A lone tyrosine, with a proline beside it and another a turn away, marks a helical site on a hemerythrin HHE cation binding domain-containing protein from Corynebacterium. Around it lie acidic, polar and hydrophobic side chains and an arginine. The binder is a 64-residue miniprotein. Every structure and every effect on binding described here is a model's plausible guess, and none has been measured.

Target sequence, possibly one domain of the protein: MEALRRHIYLEEEIVFPHLQRGTLMMPLMVMREEHGQLWQRIDAHAESVQNQSGEPNKVEEICPEILALLDRHNQKEEPIIYPHMDADLSSDDQEKIRDLLAGGAMPSDWVCEAMR

Starting binder sequence: PPSAEEKLYERLAEEALDRNPEFSSSDLYIYVSLEFREVKGGKSPDHRLMYRVVYRSIARRRSQ

Structure prediction before any mutation:
């Protein structure tokens, strides 16, 4: 689950700001909304795992609902958004992305825009 | 046989998954896109072909 949160952070703070114009404005609004839905489900899953104190913590398990939502989100994001992402990224932005993908830390109290 | 570009996409994807087996398809796509541009001096990848290669690599690994 933390890898999903980190991926949402990477997109909303580094990738999306460079793309918020023109024909991408509406698709990006949809992506941010879906990030909120994912974030909410991730929080609910984490709470559910805590409430199952009789089980060893299976925080690595991804519930089917989150997987289905993620699959629908990726089907929109990958073919529509990602082909544009690398056109406007600075060298600093690219290095920040590489660091995050290598397991770099995101702010622990950050939440996606739709959850604010 | 795959083109030189397709072989490069596959190599970059497989190397990324060797170092980061937990990459999602989205993470891998982003990584390979950036690495391809670095290797090719800023040339954009063929996004449709690269996408197919990325998914093929992940699917192969997750079947294990």
């Amino acid at each position: 689950m933390e890898a999903l949160r980190r991926h949402i952070y990477l997109e909303e703070e580094i990738v999306f700001p460079h793309l918020q114009r023109g024909t991408l404005m509406m698709p990006l609004m949809v992506m941010r909304e879906e990030h909120g839905q994912l974030w909410q489900r991730i929080d609910a899953h984490a709470e559910s795992v805590q409430n199952q104190s009789g089980e060893p913590n299976k925080v690595e398990e991804i519930c089917p609902e989150i997987l289905a939502l993620l699959d629908r989100h990726n089907q929109k994001e990958e073919p529509i958004i990602y082909p544009h992402m690398d056109a406007d990224l600075s060298s600093d932005d690219q290095e920040k992305i590489r660091d995050l993908l290598a397991g770099g830390a995101m702010p622990s109290d950050w939440v996606c825009e739709a959850m604010r | 046989p795959p083109s030189a570009e397709e072989k490069l996409y596959e190599r970059l994807a497989e190397e990324a998954l060797d170092r980061n087996p937990e990459f999602s398809s989205s993470d891998l796509y982003i990584y390979v896109s950036l690495e391809f541009r670095e290797v090719k001096g800023g040339k954009s990848p063929d996004h449709r072909l690269m996408y197919r290669v990325v998914y093929r690599s992940i699917a192969r690994r997750r079947s294990q």

The starting binder, which the model cannot place reliably on the target, is the first working design. Each design adds one mutation to the working binder and is compared with it.

The first mutation is isoleucine 30 to asparagine, in the binder's second helix, where there are no dependable contacts to describe. The predicted outcome for engagement of the target is a loss, and Ile30 stays. The variant has no trustworthy pose either, so contacts cannot explain the result.

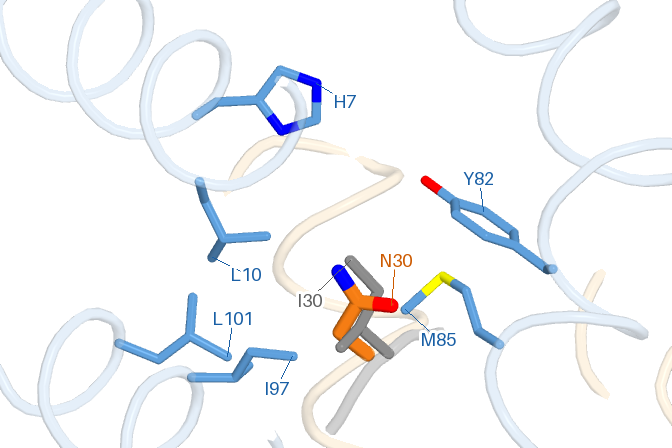
Isoleucine 30 to asparagine, with the old side chain gray, the new one orange, and target residues including Tyr82, Met85 and Leu101 blue. The close-ups each come from a single predicted structure, whose polar contacts are dashed; the discussion ignores those that don't recur across predictions.

In the third helix, tyrosine 51 to arginine replaces another residue with no established partner. Should it be adopted, the target is expected to be held more tightly, and this becomes the working design. The binder now has a credible pose, in which Arg51 lies against target Glu78, forms a salt bridge with it and hydrogen bonds to target Gln75. A long, positive side chain that reaches both probably gives the binder an anchor.

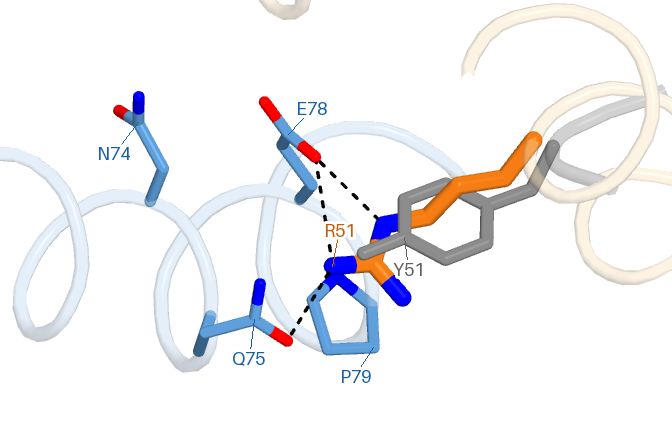
Tyrosine 51 to arginine, near target Gln75 and Glu78.

Arginine 37 to phenylalanine alters a second-helix residue that rests on target Asp86, forms a salt bridge with it and hydrogen bonds to its backbone. The mutation seems to diminish predicted affinity, so Arg37 remains. The ring still touches Asp86 but makes neither polar interaction. Binder Ser25 and His47 lose hydrogen bonds to target Glu78 and Asp86, although binder Tyr29 gains one to the Glu78 backbone. A nonpolar ring is probably a poor substitute for a positive charge beside a carboxylate.

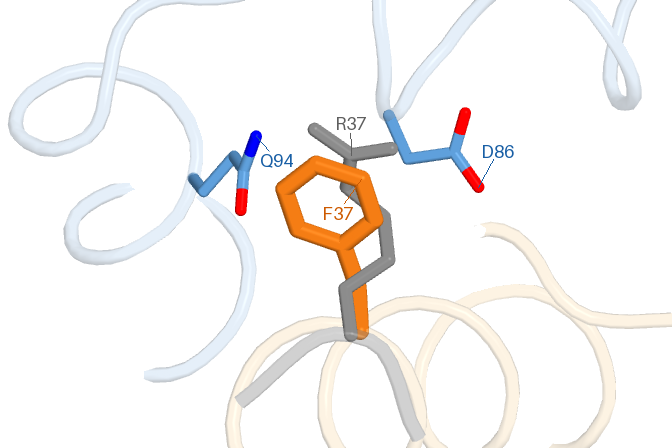
Arginine 37 to phenylalanine, with target Asp86 and Gln94.

A turn away, serine 33 to asparagine changes a residue that only grazes target Asp86. The computed binding outcome, against the working design, is a gain, and Asn33 is carried forward with Arg51. The amide hydrogen bonds to Asp86, apparently spanning a gap that the shorter serine leaves open.

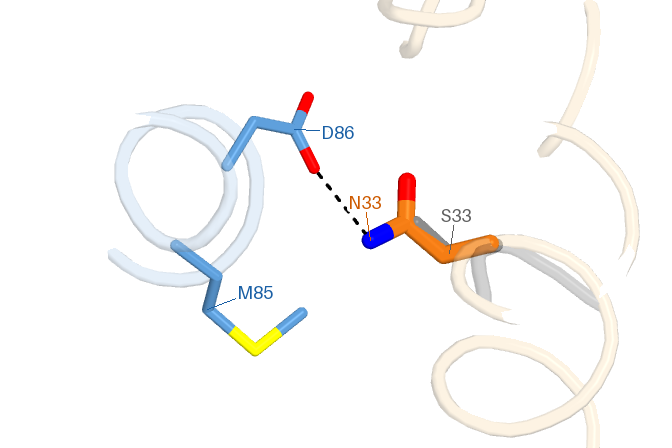
Serine 33 to asparagine, beside target Met85 and Asp86.

Tyrosine 55 to phenylalanine removes the hydroxyl from a third-helix residue that leans on target Glu78 and hydrogen bonds to it. The modelled outcome for engagement is a large loss, and Tyr55 is kept. The ring stays against Glu78 without the bond, and binder Arg51 loses its hydrogen bond to target Gln75. Covering a carboxylate with a wholly nonpolar group likely costs it water while offering nothing in return.

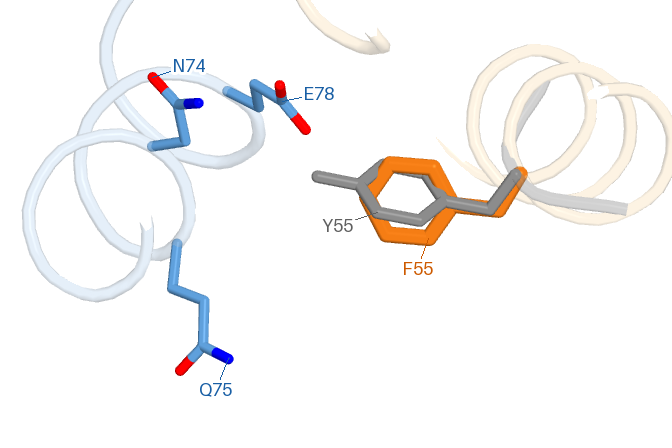
Tyrosine 55 to phenylalanine, with target Asn74, Gln75 and Glu78.

Back in the second helix, tyrosine 29 to aspartate replaces a ring that lies against target Glu78 and Tyr82. With this mutation, the target is predicted to be held far more weakly, and it is dropped. The model no longer finds a reliable pose. Placing a negative charge next to Glu78 is the likely cause.

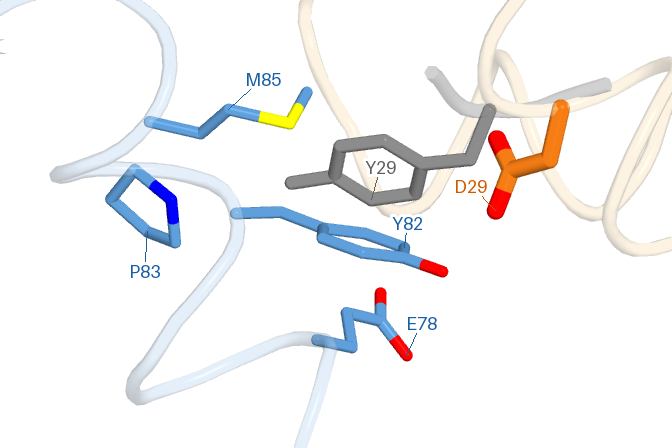
Tyrosine 29 to aspartate, near target Glu78 and Tyr82.

Arginine 51 to asparagine shortens the side chain that pairs with the charge of target Glu78 and hydrogen bonds to target Gln75. This seems to lower computed affinity, so the arginine stays. Asn51 manages a hydrogen bond to Glu78, but the salt bridge and the link to Gln75 are gone, and binder Ser44 no longer rests on target Asp86. A short, neutral amide appears to do only part of arginine's job.

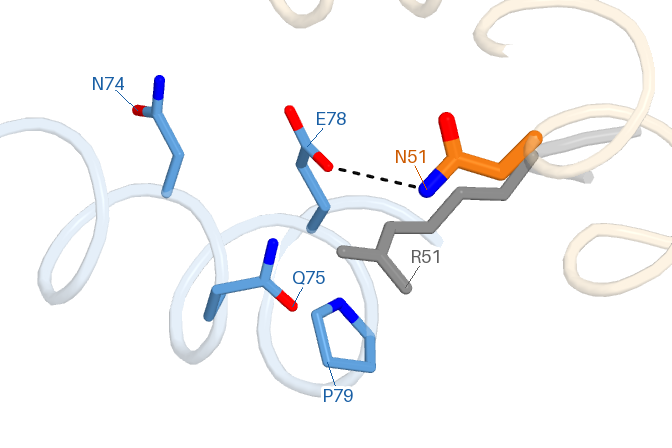
Arginine 51 to asparagine, facing target Gln75 and Glu78.

In the loop between the second and third helices, proline 45 to tryptophan enlarges a residue that just brushes target Asp86. Relative to the working design, the predicted binding outcome is a loss, and Pro45 is retained. The indole finds target Pro83 and Met85. However, binder Asn33 loses its hydrogen bond to target Asp86, binder Leu34 loses its backbone bond to target Arg98, and binder Tyr29 leaves target Glu78. The bulky ring may win its own contacts by nudging the second helix out of place.

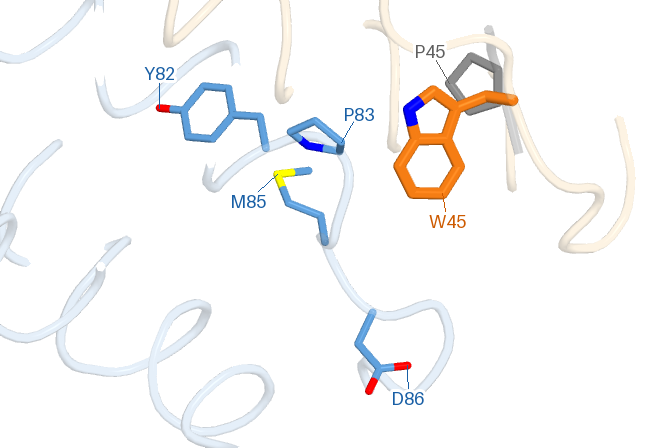
Proline 45 to tryptophan, with target Pro83, Met85 and Asp86.

Leucine 34 to arginine changes a second-helix residue that nestles against target Gln94, Ile97 and Arg98 and hydrogen bonds through its backbone to Arg98. The expected outcome for engagement is a large loss, and Leu34 stays. The variant cannot be placed with confidence. Its positive charge would sit by hydrophobic Ile97 and like-charged Arg98, probably an unfavorable setting on both counts.

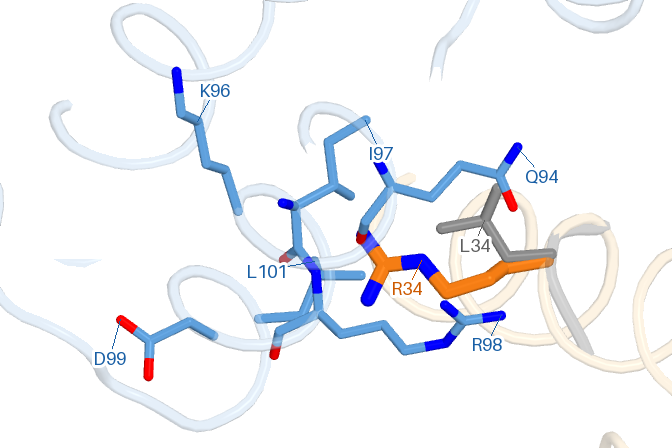
Leucine 34 to arginine, overlaid on the earlier design's pose, with target Gln94, Ile97 and Arg98.

Near the start of the second helix, serine 25 to leucine replaces a residue that hydrogen bonds to target Glu78. Were it adopted, the target would be held much more weakly according to the model, so Ser25 remains. No dependable pose survives. Leucine cannot donate the hydrogen bond, and its branched bulk may crowd the carboxylate.

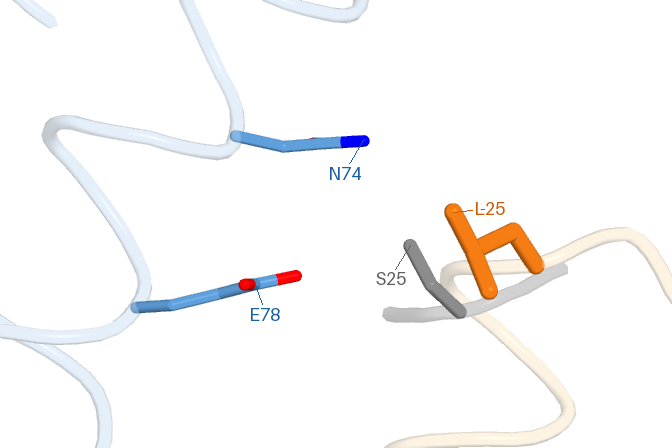
Serine 25 to leucine, beside target Asn74 and Glu78.

Arginine 51 to tyrosine restores the starting residue, now with Asn33 present, in place of the partner of target Gln75 and Glu78. The mutation seems to cut predicted affinity sharply, and it is not kept. As in the starting binder, the pose is uncertain. Asn33 evidently cannot make up for the arginine, and tyrosine's rigid ring may be unable to aim its hydroxyl usefully here.

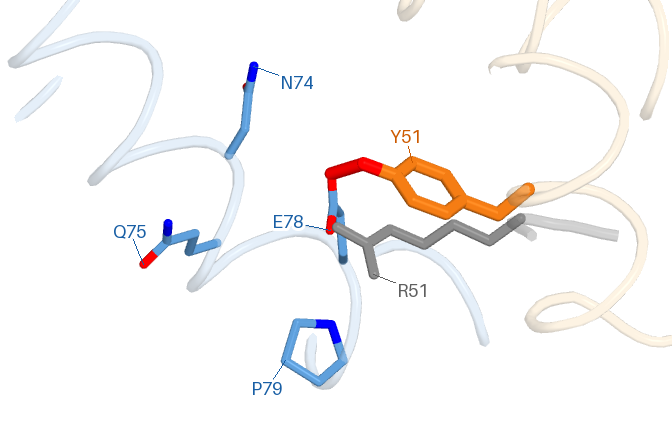
Arginine 51 to tyrosine, near target Gln75 and Glu78.

Tyrosine 55 to glutamine puts a flexible amide where the ring touches and hydrogen bonds to target Glu78. Measured against the working design's prediction, the computed outcome is about a wash, and Tyr55 stays. Gln55 only skims target Gln75 and Glu78, while binder Asn33 gains contact with target Met85 and binder Ser44 loses its close fit on target Asp86. The tyrosine's hydrogen bond therefore looks dispensable. Phenylalanine's cost more likely comes from pressing a nonpolar ring against the charge.

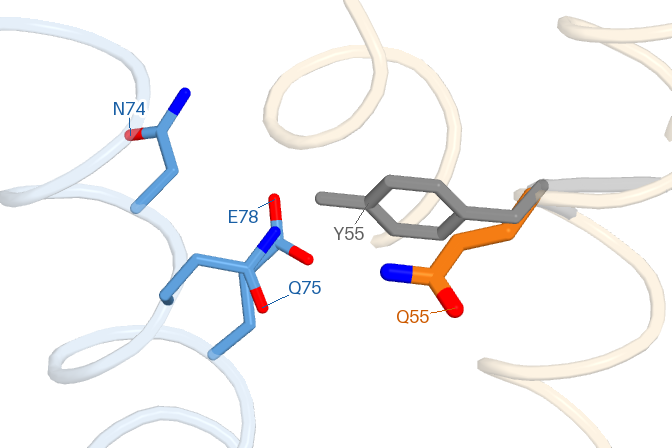
Tyrosine 55 to glutamine, with target Gln75 and Glu78.

Leucine 34 to tyrosine brings a larger, aromatic side chain to the position resting on target Gln94, Ile97 and Arg98. The predicted outcome for engagement is a loss, leaving Leu34 in place. Tyr34 touches target Met85, Leu89, Gln94 and Ile97 and hydrogen bonds to the Met85 backbone, but gives up Arg98. Binder Tyr29 and Asn33 also meet Met85, and Asn33 loses its bond to target Asp86. The ring seems to fit only by shifting the helix at the expense of useful interactions.

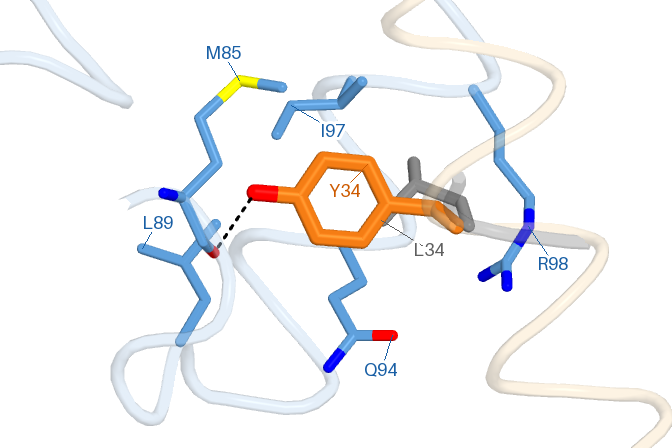
Leucine 34 to tyrosine, among target Met85, Leu89, Gln94, Ile97 and Arg98.

Arginine 51 to leucine puts a hydrocarbon side chain in place of the one bonded to target Gln75 and Glu78. With it, the target is expected to be held far less tightly, and Arg51 is retained. Leu51 touches Glu78 but forms no polar bond. Binder Tyr29 also slips off Glu78, and binder Asn33 and Ser44 lose interactions with target Asp86. The replacements at this position together suggest that both arginine's charge and its reach matter.

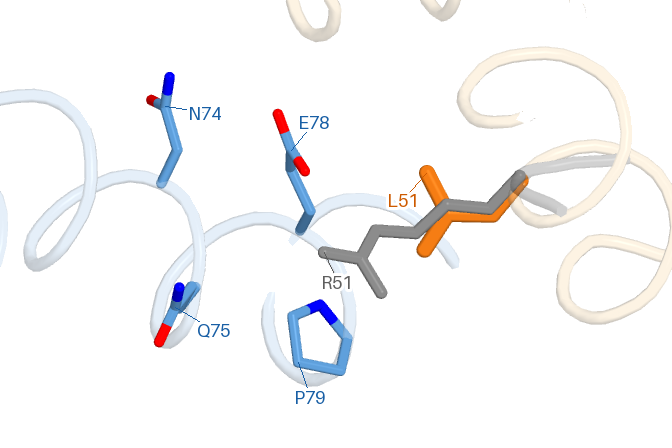
Arginine 51 to leucine, facing target Gln75 and Glu78.

Serine 26 to glycine strips the side chain from a second-helix residue that hydrogen bonds to target Asn74 and Glu78, binds Glu78 through its backbone too, and sits against target Tyr82. This seems to reduce modelled affinity, so Ser26 stays. Only the backbone bond persists, and binder Ile30 loses touch with target Leu101. The missing hydroxyl is the likely cause, though glycine may also loosen the helix.

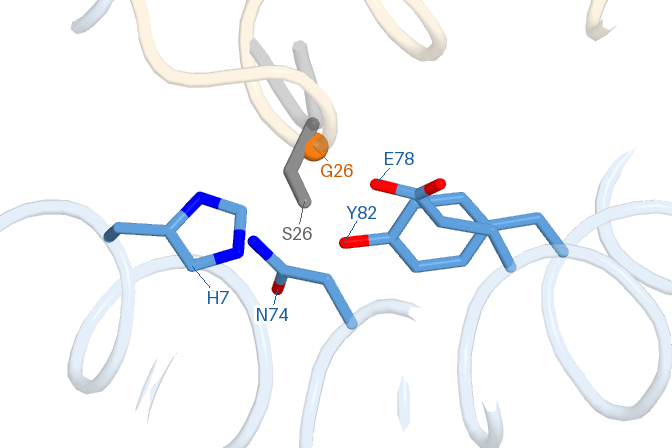
Serine 26 to glycine, with target Asn74, Glu78 and Tyr82.

Leucine 34 to alanine trims the side chain lodged against target Gln94, Ile97 and Arg98. Compared with the working design, the predicted binding outcome is a large loss, and the leucine remains. Ala34 keeps Gln94 and Arg98, including the backbone bond, but cannot reach Ile97. New contacts from binder Ile30 to target Leu10 and Ile97, and from binder Tyr29 to target Met85, do not compensate. Alanine probably underfills a space that suits a medium-sized hydrophobic residue.

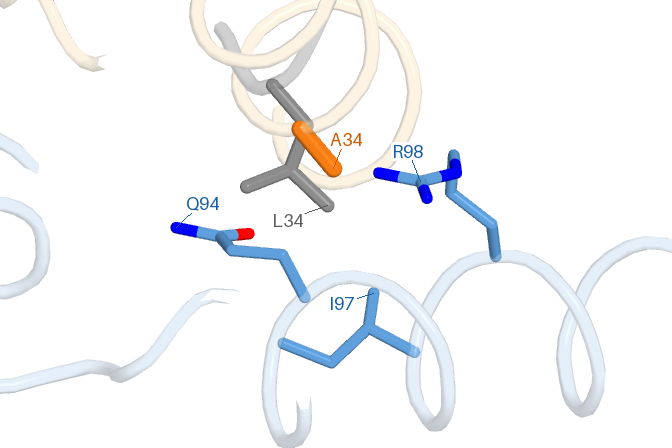
Leucine 34 to alanine, near target Gln94, Ile97 and Arg98.

Tyrosine 29 to glutamine exchanges the ring lying on target Glu78 and Tyr82 for a neutral amide. The computed outcome for engagement is an improvement, and this becomes the working design. Gln29 keeps both contacts and adds a hydrogen bond to Glu78. Binder His47 now rests on Tyr82 and hydrogen bonds to its backbone, while the backbone-mediated bonds from binder Leu34 to target Arg98 and from binder Arg37 to target Asp86 lapse, as does the close fit of binder Ser44 on Asp86. Unlike aspartate, glutamine offers Glu78 a donor without a repelling charge, which probably accounts for the gain.

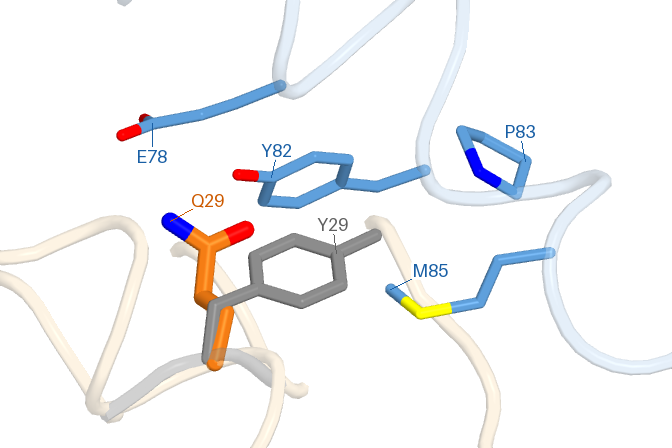
Tyrosine 29 to glutamine, with target Glu78 and Tyr82.

The best design overall combines tyrosine 51 to arginine, serine 33 to asparagine and tyrosine 29 to glutamine. It has a confidently modelled interface and is predicted to bind far better than the start.

Final binder sequence: PPSAEEKLYERLAEEALDRNPEFSSSDLQIYVNLEFREVKGGKSPDHRLMRRVVYRSIARRRSQ

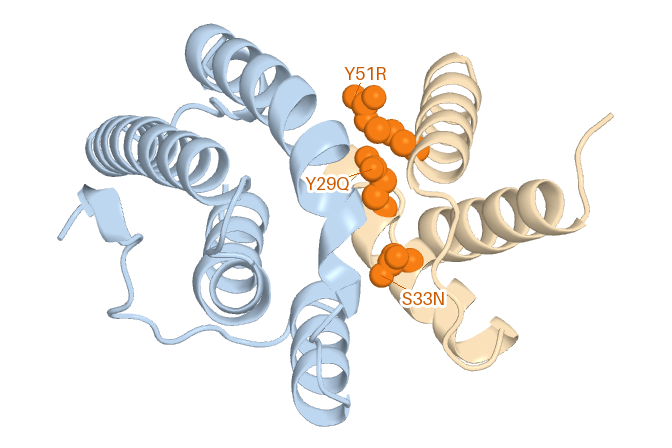
The final complex, with the target pale blue, the binder pale orange and the side chains that differ from the start as orange spheres.

The predictions favor a binder that surrounds target Glu78 with hydrogen bond donors and a positive charge. That means arginine at binder position 51, also reaching target Gln75, serines at 25 and 26, and glutamine at 29. Position 55 accepts tyrosine or glutamine. Target Asp86 calls for similar treatment, with binder Arg37 supplying the charge and Asn33 and Ser44 the hydrogen bonds.

On the hydrophobic side, the predictions favor leucine at binder position 34 against target Ile97, over smaller, larger or charged alternatives. In the final model, binder Ile30 covers target Tyr82, Met85 and Leu101, with binder Phe23 and Tyr31 also meeting Leu101. Binder Asp27 bonds to target His7, and binder Glu35 and Glu38 pair with target Arg98, although no mutation tests these polar links.

The models disfavor a negative charge beside Glu78, nonpolar replacements for the polar partners of either target carboxylate, and bulky rings at binder positions 34 and 45 that gain contacts while breaking the hydrogen bond between binder Asn33 and target Asp86.